Mutating an antibody Fv against a bacterial NIPSNAP domain-containing protein

The target is a bacterial NIPSNAP domain-containing protein: MNHYLIELYTPNAAWKGLAIEERKKYLNEVGTAMSGLYEAGVKALTLSPLSPDVDQTSEHQFLAVWSFPDQDTCDALLAGIKASRWYNYFDHVNAAGKETGFLEHLDTLTTIK

The starting Fv, numbered sequentially along each chain, is: VH: QVQLVQSGAEVKKPGSSVKVSCKASGGSITLSVISWVRQAPGQGLEWMGWIVPVFGLANYAQKFQGRVIITADESSNTAYMELNSLKSEDTAVYYCAKVFLFLDEEMPNPELVALDIWGQGTMVTVSS VL: DIVLTQTPLSLPVSLGDQASISCRSSQSLLSNDGNNYLHWYLQKPGQSPKLLIYKVSNRASGVPDRFSGSGSGTDFTLKISRVEAEDLGVYFCSQQVGPLRFTFGAGTKLELK

Computed backbone of the complex, before any changes:
């Protein structure tokens, strides 16, 4: 059963204040660590700039969508983002959820109080 | 420049356990991938597993599943490999090595990795 | 599971000789991106292994140009144009099963006659 994480994020002043070589070094370290999560079955479904002119959209600049084979790998990514000090450089809004079926989802919406 | 320094040689009896340490200097292991590889006397290299400390995530070769535990202590900048239920066949030099991700000139390539930096090795002798 | 077979297992040489070491894979190492993820390591006497060649033919930092690698698919070769005393040791080919799972050949010992 897949789990998902959506990240909306924007580079902040601290990121923009880093020299280009410092940014490259940090992102290489992040990418190296992510290889472990990819081996564990985590997938980047997309890493992309936000599309403009979308109703009810965010003012963030980037979108990441991740899938996970279980909750443990999702928790690992979330804890790791914090431990890597990623949030020192990027401002985020995150959402996470577990996959459900279409009919199950409609039933949930129908019966919500 | 990152360097990996391992704990000293050990002599163990069959059925016991060994825990080998791998301390990094010149850089943090938090975002590293640390791999463990062993070499029996006069033999080739055998991959055992890896850990990514920032995620607390470890993975093991099937041969060692259930006997090996790989951990990391970020505060001491040290990775550990513990091998349980030792047999004489486990006599080997045990290495830690840091995985390196090679970036293409303009883009990362997550499929291009290698074991770039190796510790000096730890001889573990299992004898009755 | 991929098996790497190295030949010869022992290669006696005189200093200044050319040396050639073969690595044969049980399955093609050619990825969908057109690359072969095959690497070479050198283990000098009393030392840990050191990365020599990555992705068939690329020399690691500090590796002299007398080392060259070639091959594709299932057959790969490491050549040393003029053997020096510092080149003596055991050479291993290696491949990536996934990005973080490695398989090694049995090694080729380069030694003086």
């Amino acid at each position: 059963m897949n789990h998902y994480l959506i990240e909306l994020y924007t580079p902040n002043a601290a990121w923009k204040g880093l020299a280009i070589e410092e940014r490259k070094k940090y992102l290489n370290e992040v990418g190296t660590a992510m290889s472990g999560l990819y081996e564990a079955g985590v997938k980047a479904l997309t890493l992309s700039p936000l599309s403009p002119d979308v109703d009810q959209t965010s003012e963030h600049q980037f979108l990441a969508v991740w899938s996970f084979p279980d909750q443990d790998t999702c928790d690992a990514l979330l804890a790791g983002i914090k431990a890597s000090r990623w949030y020192n450089y990027f401002d985020h809004v995150n959402a996470a959820g577990k996959e459900t079926g279409f009919l199950e989802h409609l039933d949930t919406l129908t019966t919500i109080k | 420049q990152v360097q990996l320094v391992q704990s000293g040689a050990e002599v163990k009896k069959p059925g016991s356990s060994v825990k080998v340490s791998c301390k990094a200097s010149g850089g943090s292991i938090t975002l590293s991938v640390i791999s463990w590889v062993r070499q029996a006397p006069g033999q080739g290299l055998e991959w055992m597993g890896w850990i990514v400390p920032v995620f607390g995530l470890a993975n093991y070769a099937q041969k060692f599943q259930g006997r090996v535990i790989i951990t990391a202590d970020e505060s001491s900048n040290t990775a550990y490999m513990e091998l349980n239920s030792l047999k004489s066949e486990d006599t080997a030099v045990y290495y830690c090595a840091k995985v390196f991700l090679f970036l293409d000139e303009e883009m990362p390539n997550p499929e291009l990795v290698a074991l770039d930096i190796w510790g000096q090795g730890t001889m573990v002798t299992v004898s009755s | 599971d991929i098996v790497l077979t190295q030949t010869p297992l022992s290669l006696p040489v005189s200093l200044g000789d050319q040396a050639s070491i073969s690595c044969r894979s049980s399955q093609s190492l050619l990825s969908n991106d057109g690359n072969n993820y095959l690497h070479w390591y050198l283990q000098k006497p009393g030392q840990s292994p050191k990365l020599l060649i990555y992705k068939v033919s690329n020399r690691a930092s500090g590796v002299p140009d007398r080392f060259s690698g070639s091959g594709s698919g299932t057959d790969f070769t490491l050549k040393i144009s003029r053997v020096e005393a510092e080149d003596l040791g055991v050479y291993f080919c290696s491949q990536q099963v996934g990005p973080l799972r490695f398989t090694f050949g049995a090694g080729t010992k380069l030694e003086l006659k």

Every structure and binding outcome described here is computed rather than measured.

Round 1 combines heavy-chain L31P/L101S with light-chain G98Q/L100M, and the predicted effect is strongly negative. Heavy-chain Leu31 rests on target Glu29 and Ser84, which proline only grazes. Heavy-chain Leu101 covers target Gly31 and Thr32, whereas serine hydrogen-bonds to target Asn28. Its loop, CDR-H3, also gains backbone hydrogen bonds, but these apparently cannot replace the lost packing. The starting design remains the current lead.

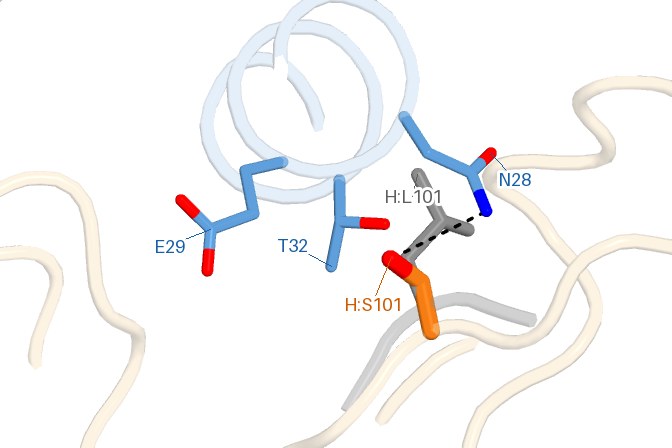
Heavy-chain L101S near target Asn28, Glu29 and Thr32, with the old binder laid onto the new pose, the old side chain gray, the new one orange and target residues blue. These views use one predicted model apiece and draw its polar contacts as dashes; the text goes by what most predictions agree on, which may be fewer bonds.

Round 2 tries heavy-chain W50Y/V99Q with light-chain P99R/R101Y, for a strongly negative predicted effect. Heavy-chain Trp50 lies against target Gly36 and Glu39, which the smaller tyrosine hardly reaches. Light-chain Arg101 also leans on that glutamate, but neither its replacement nor the other new residues hold a steady contact. Thinner coverage of this patch is a plausible cause.

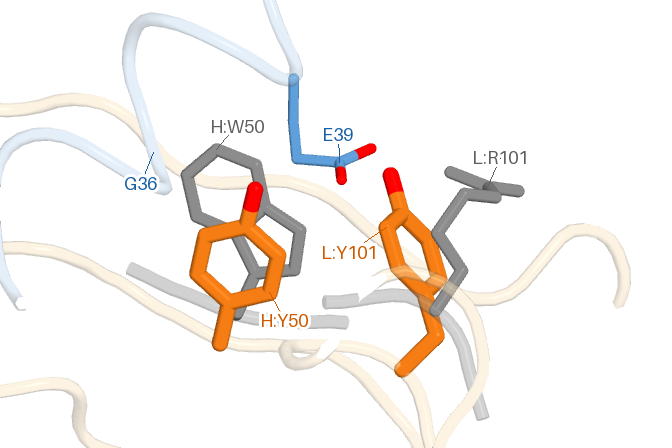
Heavy-chain W50Y and light-chain R101Y beside target Gly36 and Glu39.

In round 3, heavy-chain L101Y and light-chain L100M have a negative predicted effect. Methionine meets target Ser35 just as leucine does, while tyrosine keeps target Thr32 but gives up Gly31. The ring may fit this stretch of helix less closely, although neither mutation is tested alone.

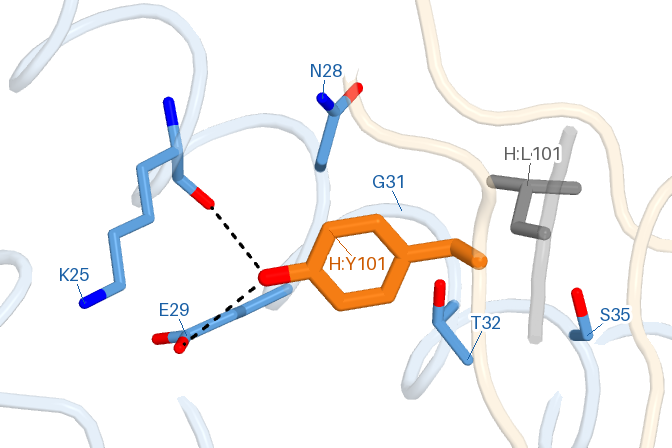
Heavy-chain L101Y among target residues including Asn28, Gly31 and Thr32.

Round 4 makes heavy-chain F55M/L103Q. The predicted effect is strongly negative. In the current lead, heavy-chain Phe55 in CDR-H2 nestles among target Ala33, Met34, Leu37, Ala76, Leu77 and Gly80, a nonpolar pocket between helices, and heavy-chain Leu103 touches target Asn28. The variant cannot be placed reliably, so it is only an inference that flexible methionine fills the pocket less well than a flat ring.

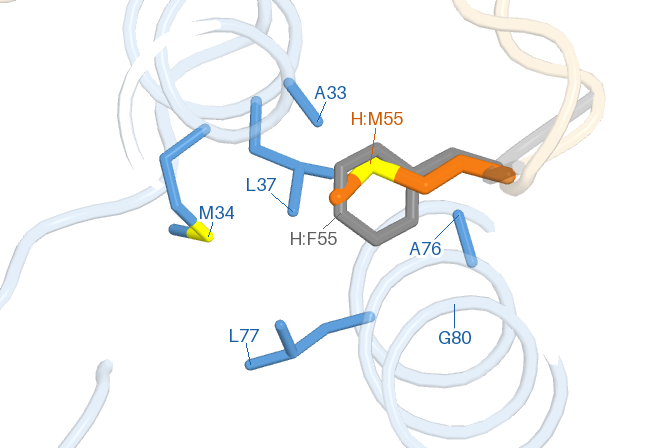
Heavy-chain F55M with target Ala33, Met34, Leu37, Ala76, Leu77 and Gly80.

Round 5 brings heavy-chain F55V/L101S/L103Q together with light-chain P99T, and the prediction is strongly negative. No dependable binding arrangement emerges. Valine is nonpolar but probably too short to span the pocket, and two CDR-H3 leucines that contact the target turn polar at the same time, so the cause cannot be narrowed to one position.

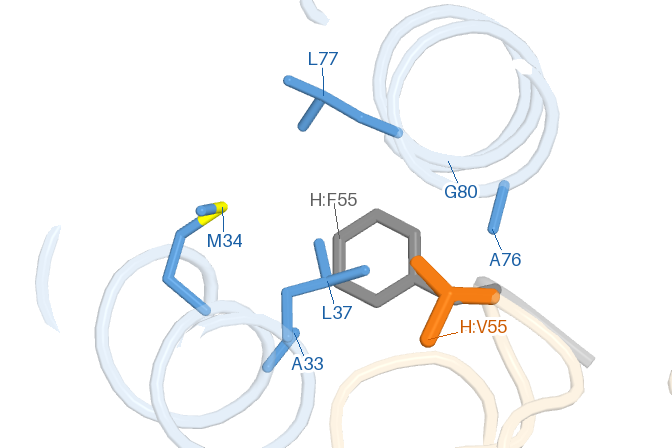
Heavy-chain F55V with target residues including Met34, Leu37 and Leu77.

For round 6, heavy-chain L31N/F55M, the predicted effect is strongly negative. The mutations remove both the leucine lying on target Glu29 and Ser84 and the ring in the neighboring pocket. Less hydrophobic burial would explain the result, but the modelled complex is too uncertain to show new contacts.

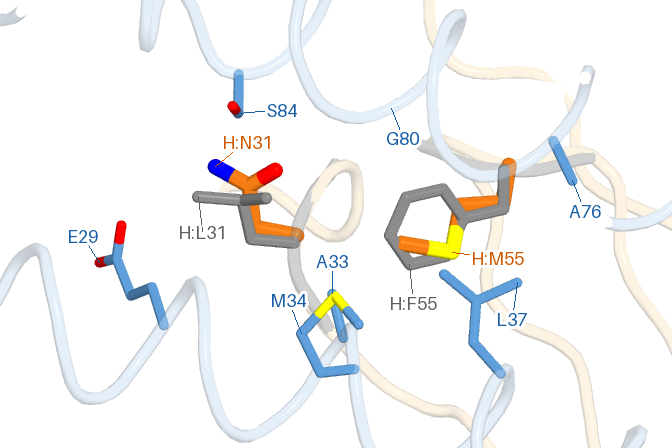
Heavy-chain L31N/F55M near target Glu29, Ala33, Leu37 and Ser84.

Round 7 pairs heavy-chain S32A with light-chain G98R, and the predicted effect is positive. Light-chain Gly98 only brushes target Glu39, while arginine lies against it and forms a salt bridge. Heavy-chain residue 32 has no steady contact before or after. Elsewhere, heavy-chain Leu31 gains a backbone-to-backbone hydrogen bond with target Ala33, and heavy-chain Pro110 meets target Tyr38. The charge pair is an attractive explanation, though it is not isolated. Both mutations enter the current lead.

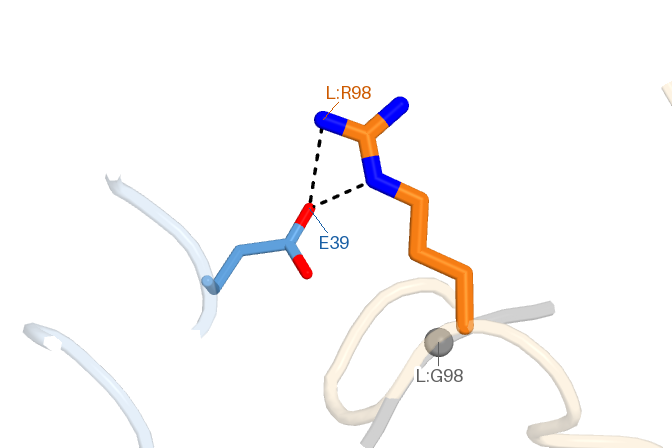
Light-chain G98R beside target Glu39.

Round 8 introduces light-chain P99K/L100D, with a strongly negative predicted effect. Lysine comes to rest on target Glu39 without forming a salt bridge. Aspartate loses the leucine's contact with target Ser35 and sits near the same glutamate, where like charges may repel. Heavy-chain contacts with target Asn28, Gly36 and Tyr38 also disappear, suggesting a wider disturbance.

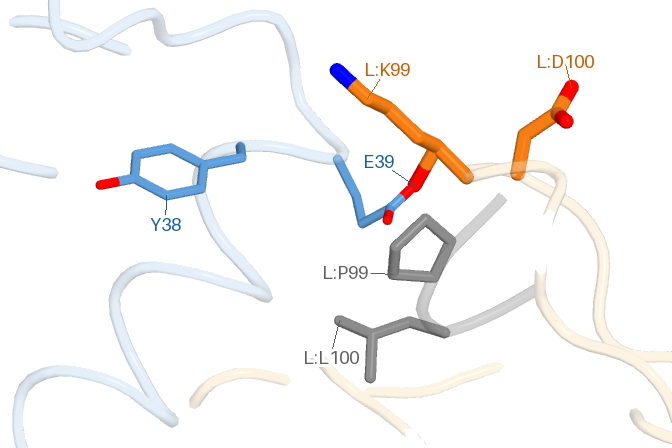
Light-chain P99K/L100D near target Tyr38 and Glu39, with the old binder laid onto the new pose.

Heavy-chain F55M/L101K, in round 9, is strongly negative in its predicted effect. Methionine reaches target Ala33, Leu37 and Ala76 but misses Met34, Leu77 and Gly80, and nearby heavy-chain Leu31 and Val54 lose contacts too. Lysine preserves what heavy-chain Leu101 does in the current lead, covering target Gly31 and Thr32 and bonding to Asn28 through its backbone. This points toward an underfilled pocket, without ruling out a cost from the new charge.

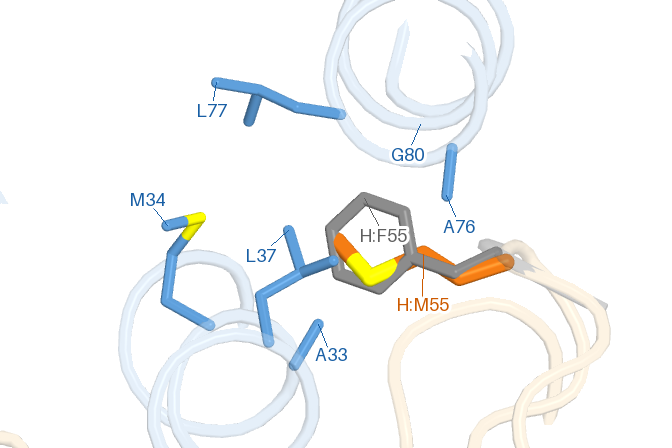
Heavy-chain F55M among target residues including Ala33, Met34, Leu37 and Ala76.

Round 10 tests heavy-chain F55E/V113I, and the predicted effect is strongly negative. The variant finds no reliable position on the target. Heavy-chain Val113 only skims target Ser35, and isoleucine is a conservative replacement, so the likelier problem is the cost of burying a carboxylate in the nonpolar pocket.

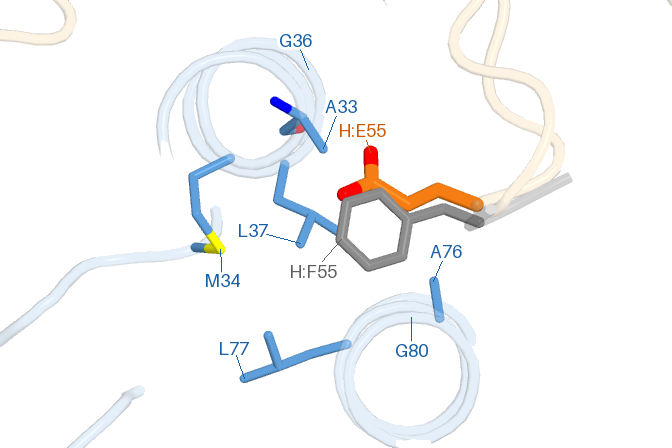
Heavy-chain F55E with target residues including Met34, Gly36, Leu37 and Leu77.

Round 11 makes heavy-chain E111M/V113L. The predicted effect is positive. Heavy-chain Glu111 has no steady partner, whereas methionine settles against target Ser35 and Tyr38; leucine, like the valine before it, only skims that serine. Light-chain Leu100 picks up target Glu39 as heavy-chain Trp50 lets go of it, and heavy-chain Leu31 loses its hydrogen bond and packing with target Ala33. The added nonpolar contact may outweigh these losses. Both mutations carry forward.

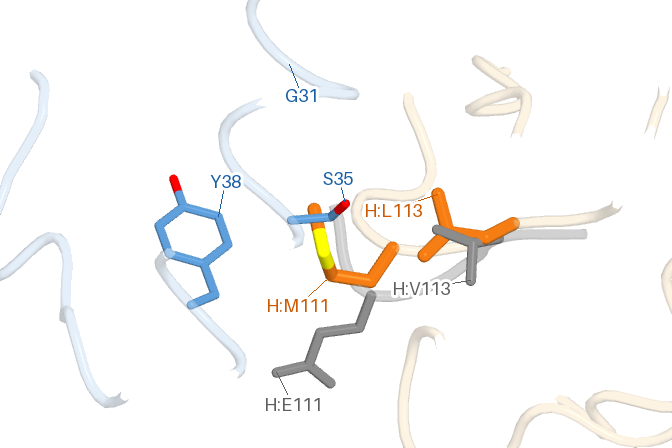
Heavy-chain E111M/V113L near target Gly31, Ser35 and Tyr38.

In round 12, heavy-chain F100Q/P110A and light-chain Y37F/Q96N have a positive predicted effect. Heavy-chain Phe100 hardly meets target Asn28, while glutamine hydrogen-bonds to it, a natural match for a polar amide. The other mutated positions have no steady target contact on either side of the change. Heavy-chain Leu31 and Trp50 regain target Ala33 and Glu39 respectively, as heavy-chain Leu101 leaves target Thr32 and light-chain Leu100 leaves the glutamate. The hydrogen bond may drive the gain, but indirect effects on loop shape are also possible. All four mutations join the current lead.

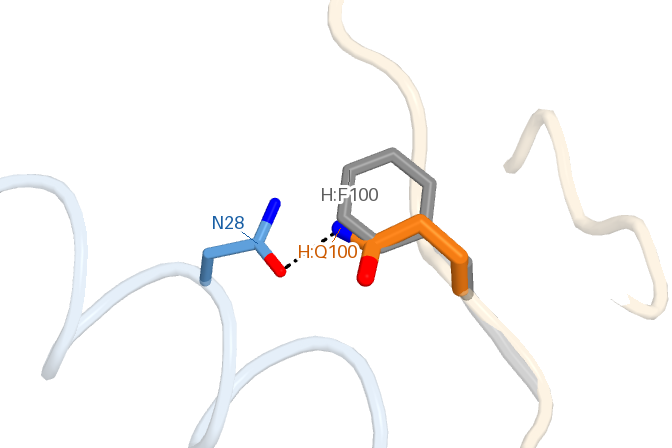
Heavy-chain F100Q beside target Asn28.

Round 13 applies heavy-chain T30A/F55W/L57F/L101F, for a strongly negative predicted effect. Three contacting side chains grow at once, including heavy-chain Leu57, which lies over target Gly36, Leu37 and Ala40 beside the pocket. Crowding is a reasonable guess, but there is no trustworthy model of the complex to confirm it. Keeping an aromatic ring at heavy-chain position 55 is not enough in this combination.

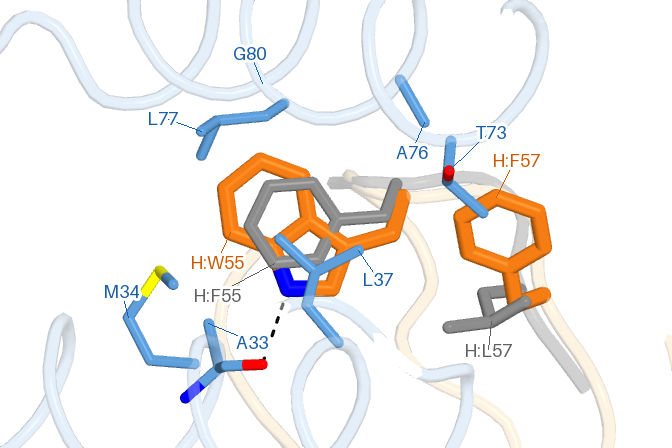
Heavy-chain F55W/L57F near target Met34, Leu37, Thr73 and Leu77.

With heavy-chain L103I/A114V in round 14, the predicted effect is essentially neutral. Heavy-chain Leu103 by now only grazes target Asn28, as does isoleucine, and heavy-chain residue 114 has no steady contact in either form. These mild changes at the margin seem to be tolerated, and the current lead is kept without them.

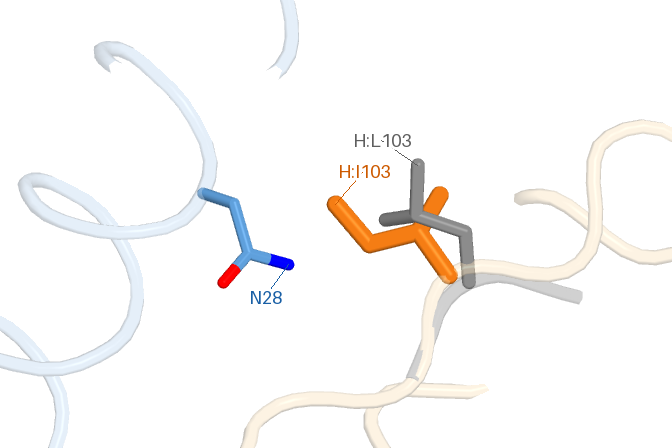
Heavy-chain L103I beside target Asn28.

Round 15 tries light-chain R98L/L100R, and the prediction is strongly negative. Light-chain Leu98 loses the arginine's hold on target Glu39. Light-chain Arg100 takes over the salt bridge, lies along target Ser35 and Gly36, and hydrogen-bonds to the serine's backbone. Heavy-chain Trp50 loses the glutamate, while heavy-chain Leu101 regains target Thr32. These contacts do not explain so large a drop, though they suggest that salt bridges from different positions are not interchangeable.

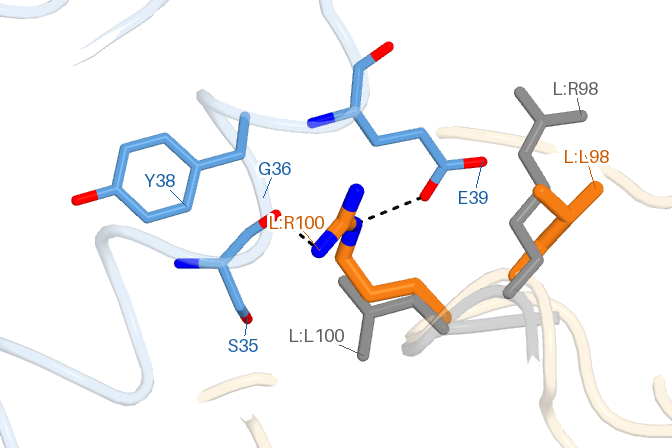
Light-chain R98L/L100R with target Ser35, Gly36, Tyr38 and Glu39.

Round 16, heavy-chain F55R/V99I, has a strongly negative predicted effect. The variant's placement is uncertain. Heavy-chain Val99 has only a glancing contact with target Thr32, so suspicion falls mainly on the arginine. As with glutamate in round 10, the nonpolar pocket probably offers a charged group little in return for shedding water.

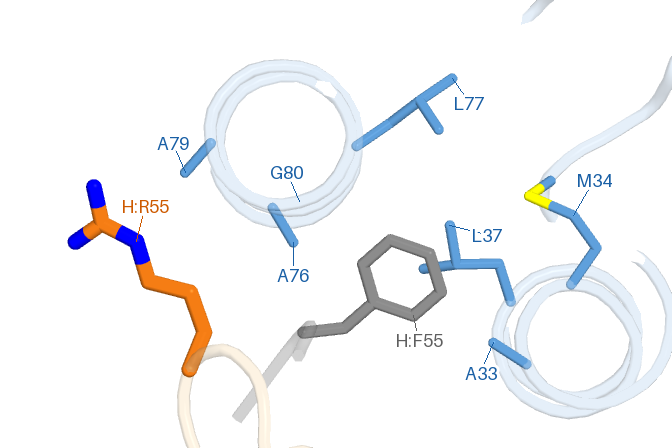
Heavy-chain F55R near target Met34, Leu37, Leu77 and Ala79, with the variant laid onto the earlier design's pose.

Round 17 combines heavy-chain V33F/L57W/L103F with light-chain R98E. The predicted effect is strongly negative. Heavy-chain Phe33 extends the valine's contact with target Thr32 to Ser35 and Gly36, but heavy-chain Trp57 trades target Gly36 and Leu37 for Thr73, and heavy-chain Phe103 stays marginal. Light-chain Glu98 loses the salt bridge to target Glu39 and may be repelled by it. Heavy-chain Leu31 and Met111 also slip off target Ala33 and Ser35 respectively. Both bulk and charge reversal could contribute, and the current lead stands.

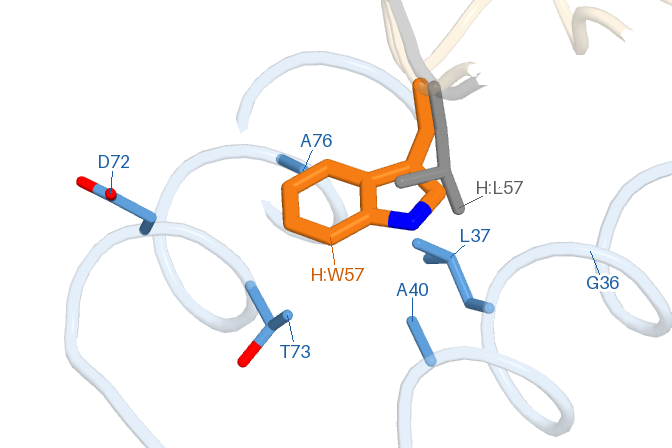
Heavy-chain L57W among target residues including Gly36, Leu37, Ala40 and Thr73.

The best design overall is the lead from round 12, carrying heavy-chain S32A/F100Q/P110A/E111M/V113L and light-chain Y37F/Q96N/G98R. Relative to the start, the combined predicted effect is strongly positive, and the interface is modelled with confidence.

Its sequence is: VH: QVQLVQSGAEVKKPGSSVKVSCKASGGSITLAVISWVRQAPGQGLEWMGWIVPVFGLANYAQKFQGRVIITADESSNTAYMELNSLKSEDTAVYYCAKVQLFLDEEMPNAMLLALDIWGQGTMVTVSS VL: DIVLTQTPLSLPVSLGDQASISCRSSQSLLSNDGNNFLHWYLQKPGQSPKLLIYKVSNRASGVPDRFSGSGSGTDFTLKISRVEAEDLGVYFCSQNVRPLRFTFGAGTKLELK

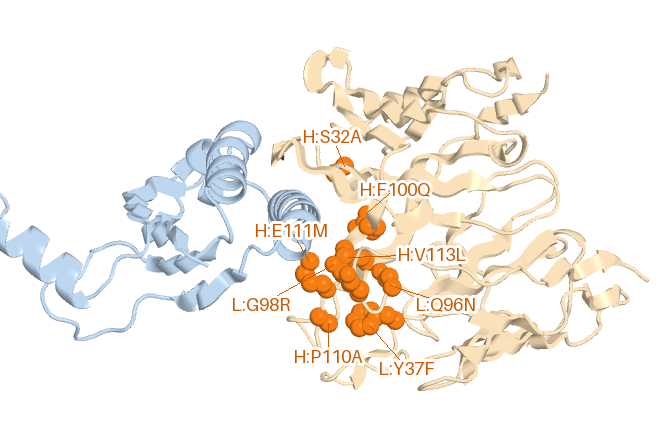
The whole final complex, with the target pale blue, the binder pale orange and side chains that differ from the start shown as orange spheres.

Against this helical surface, the predictions favor a fitted hydrophobic center with polar partners at its edges. Heavy-chain Phe55 fills the pocket formed by target Ala33, Met34, Leu37, Ala76, Leu77 and Gly80. Every variant replacing it, whether with methionine, valine, tryptophan, glutamate or arginine, fares far worse, although each also carries other mutations. Around it, the favored design keeps heavy-chain Trp50 and the aliphatic Leu31, Val33, Val52, Val54, Leu57 and Leu101, which lie largely against small target residues.

At the edges, the predictions favor light-chain Arg98 paired with target Glu39, heavy-chain Gln100 and the Leu101 backbone hydrogen-bonded to target Asn28, and the nonpolar heavy-chain Met111 and light-chain Leu100 over target Ser35. They disfavor combinations that make the contacting leucines polar or charged, enlarge heavy-chain positions 57 or 101 to aromatics, put acidic residues near target Glu39, or move the light-chain arginine from position 98 to 100. New contacts appear to help predicted binding most when they come from previously underused positions and leave the central packing intact.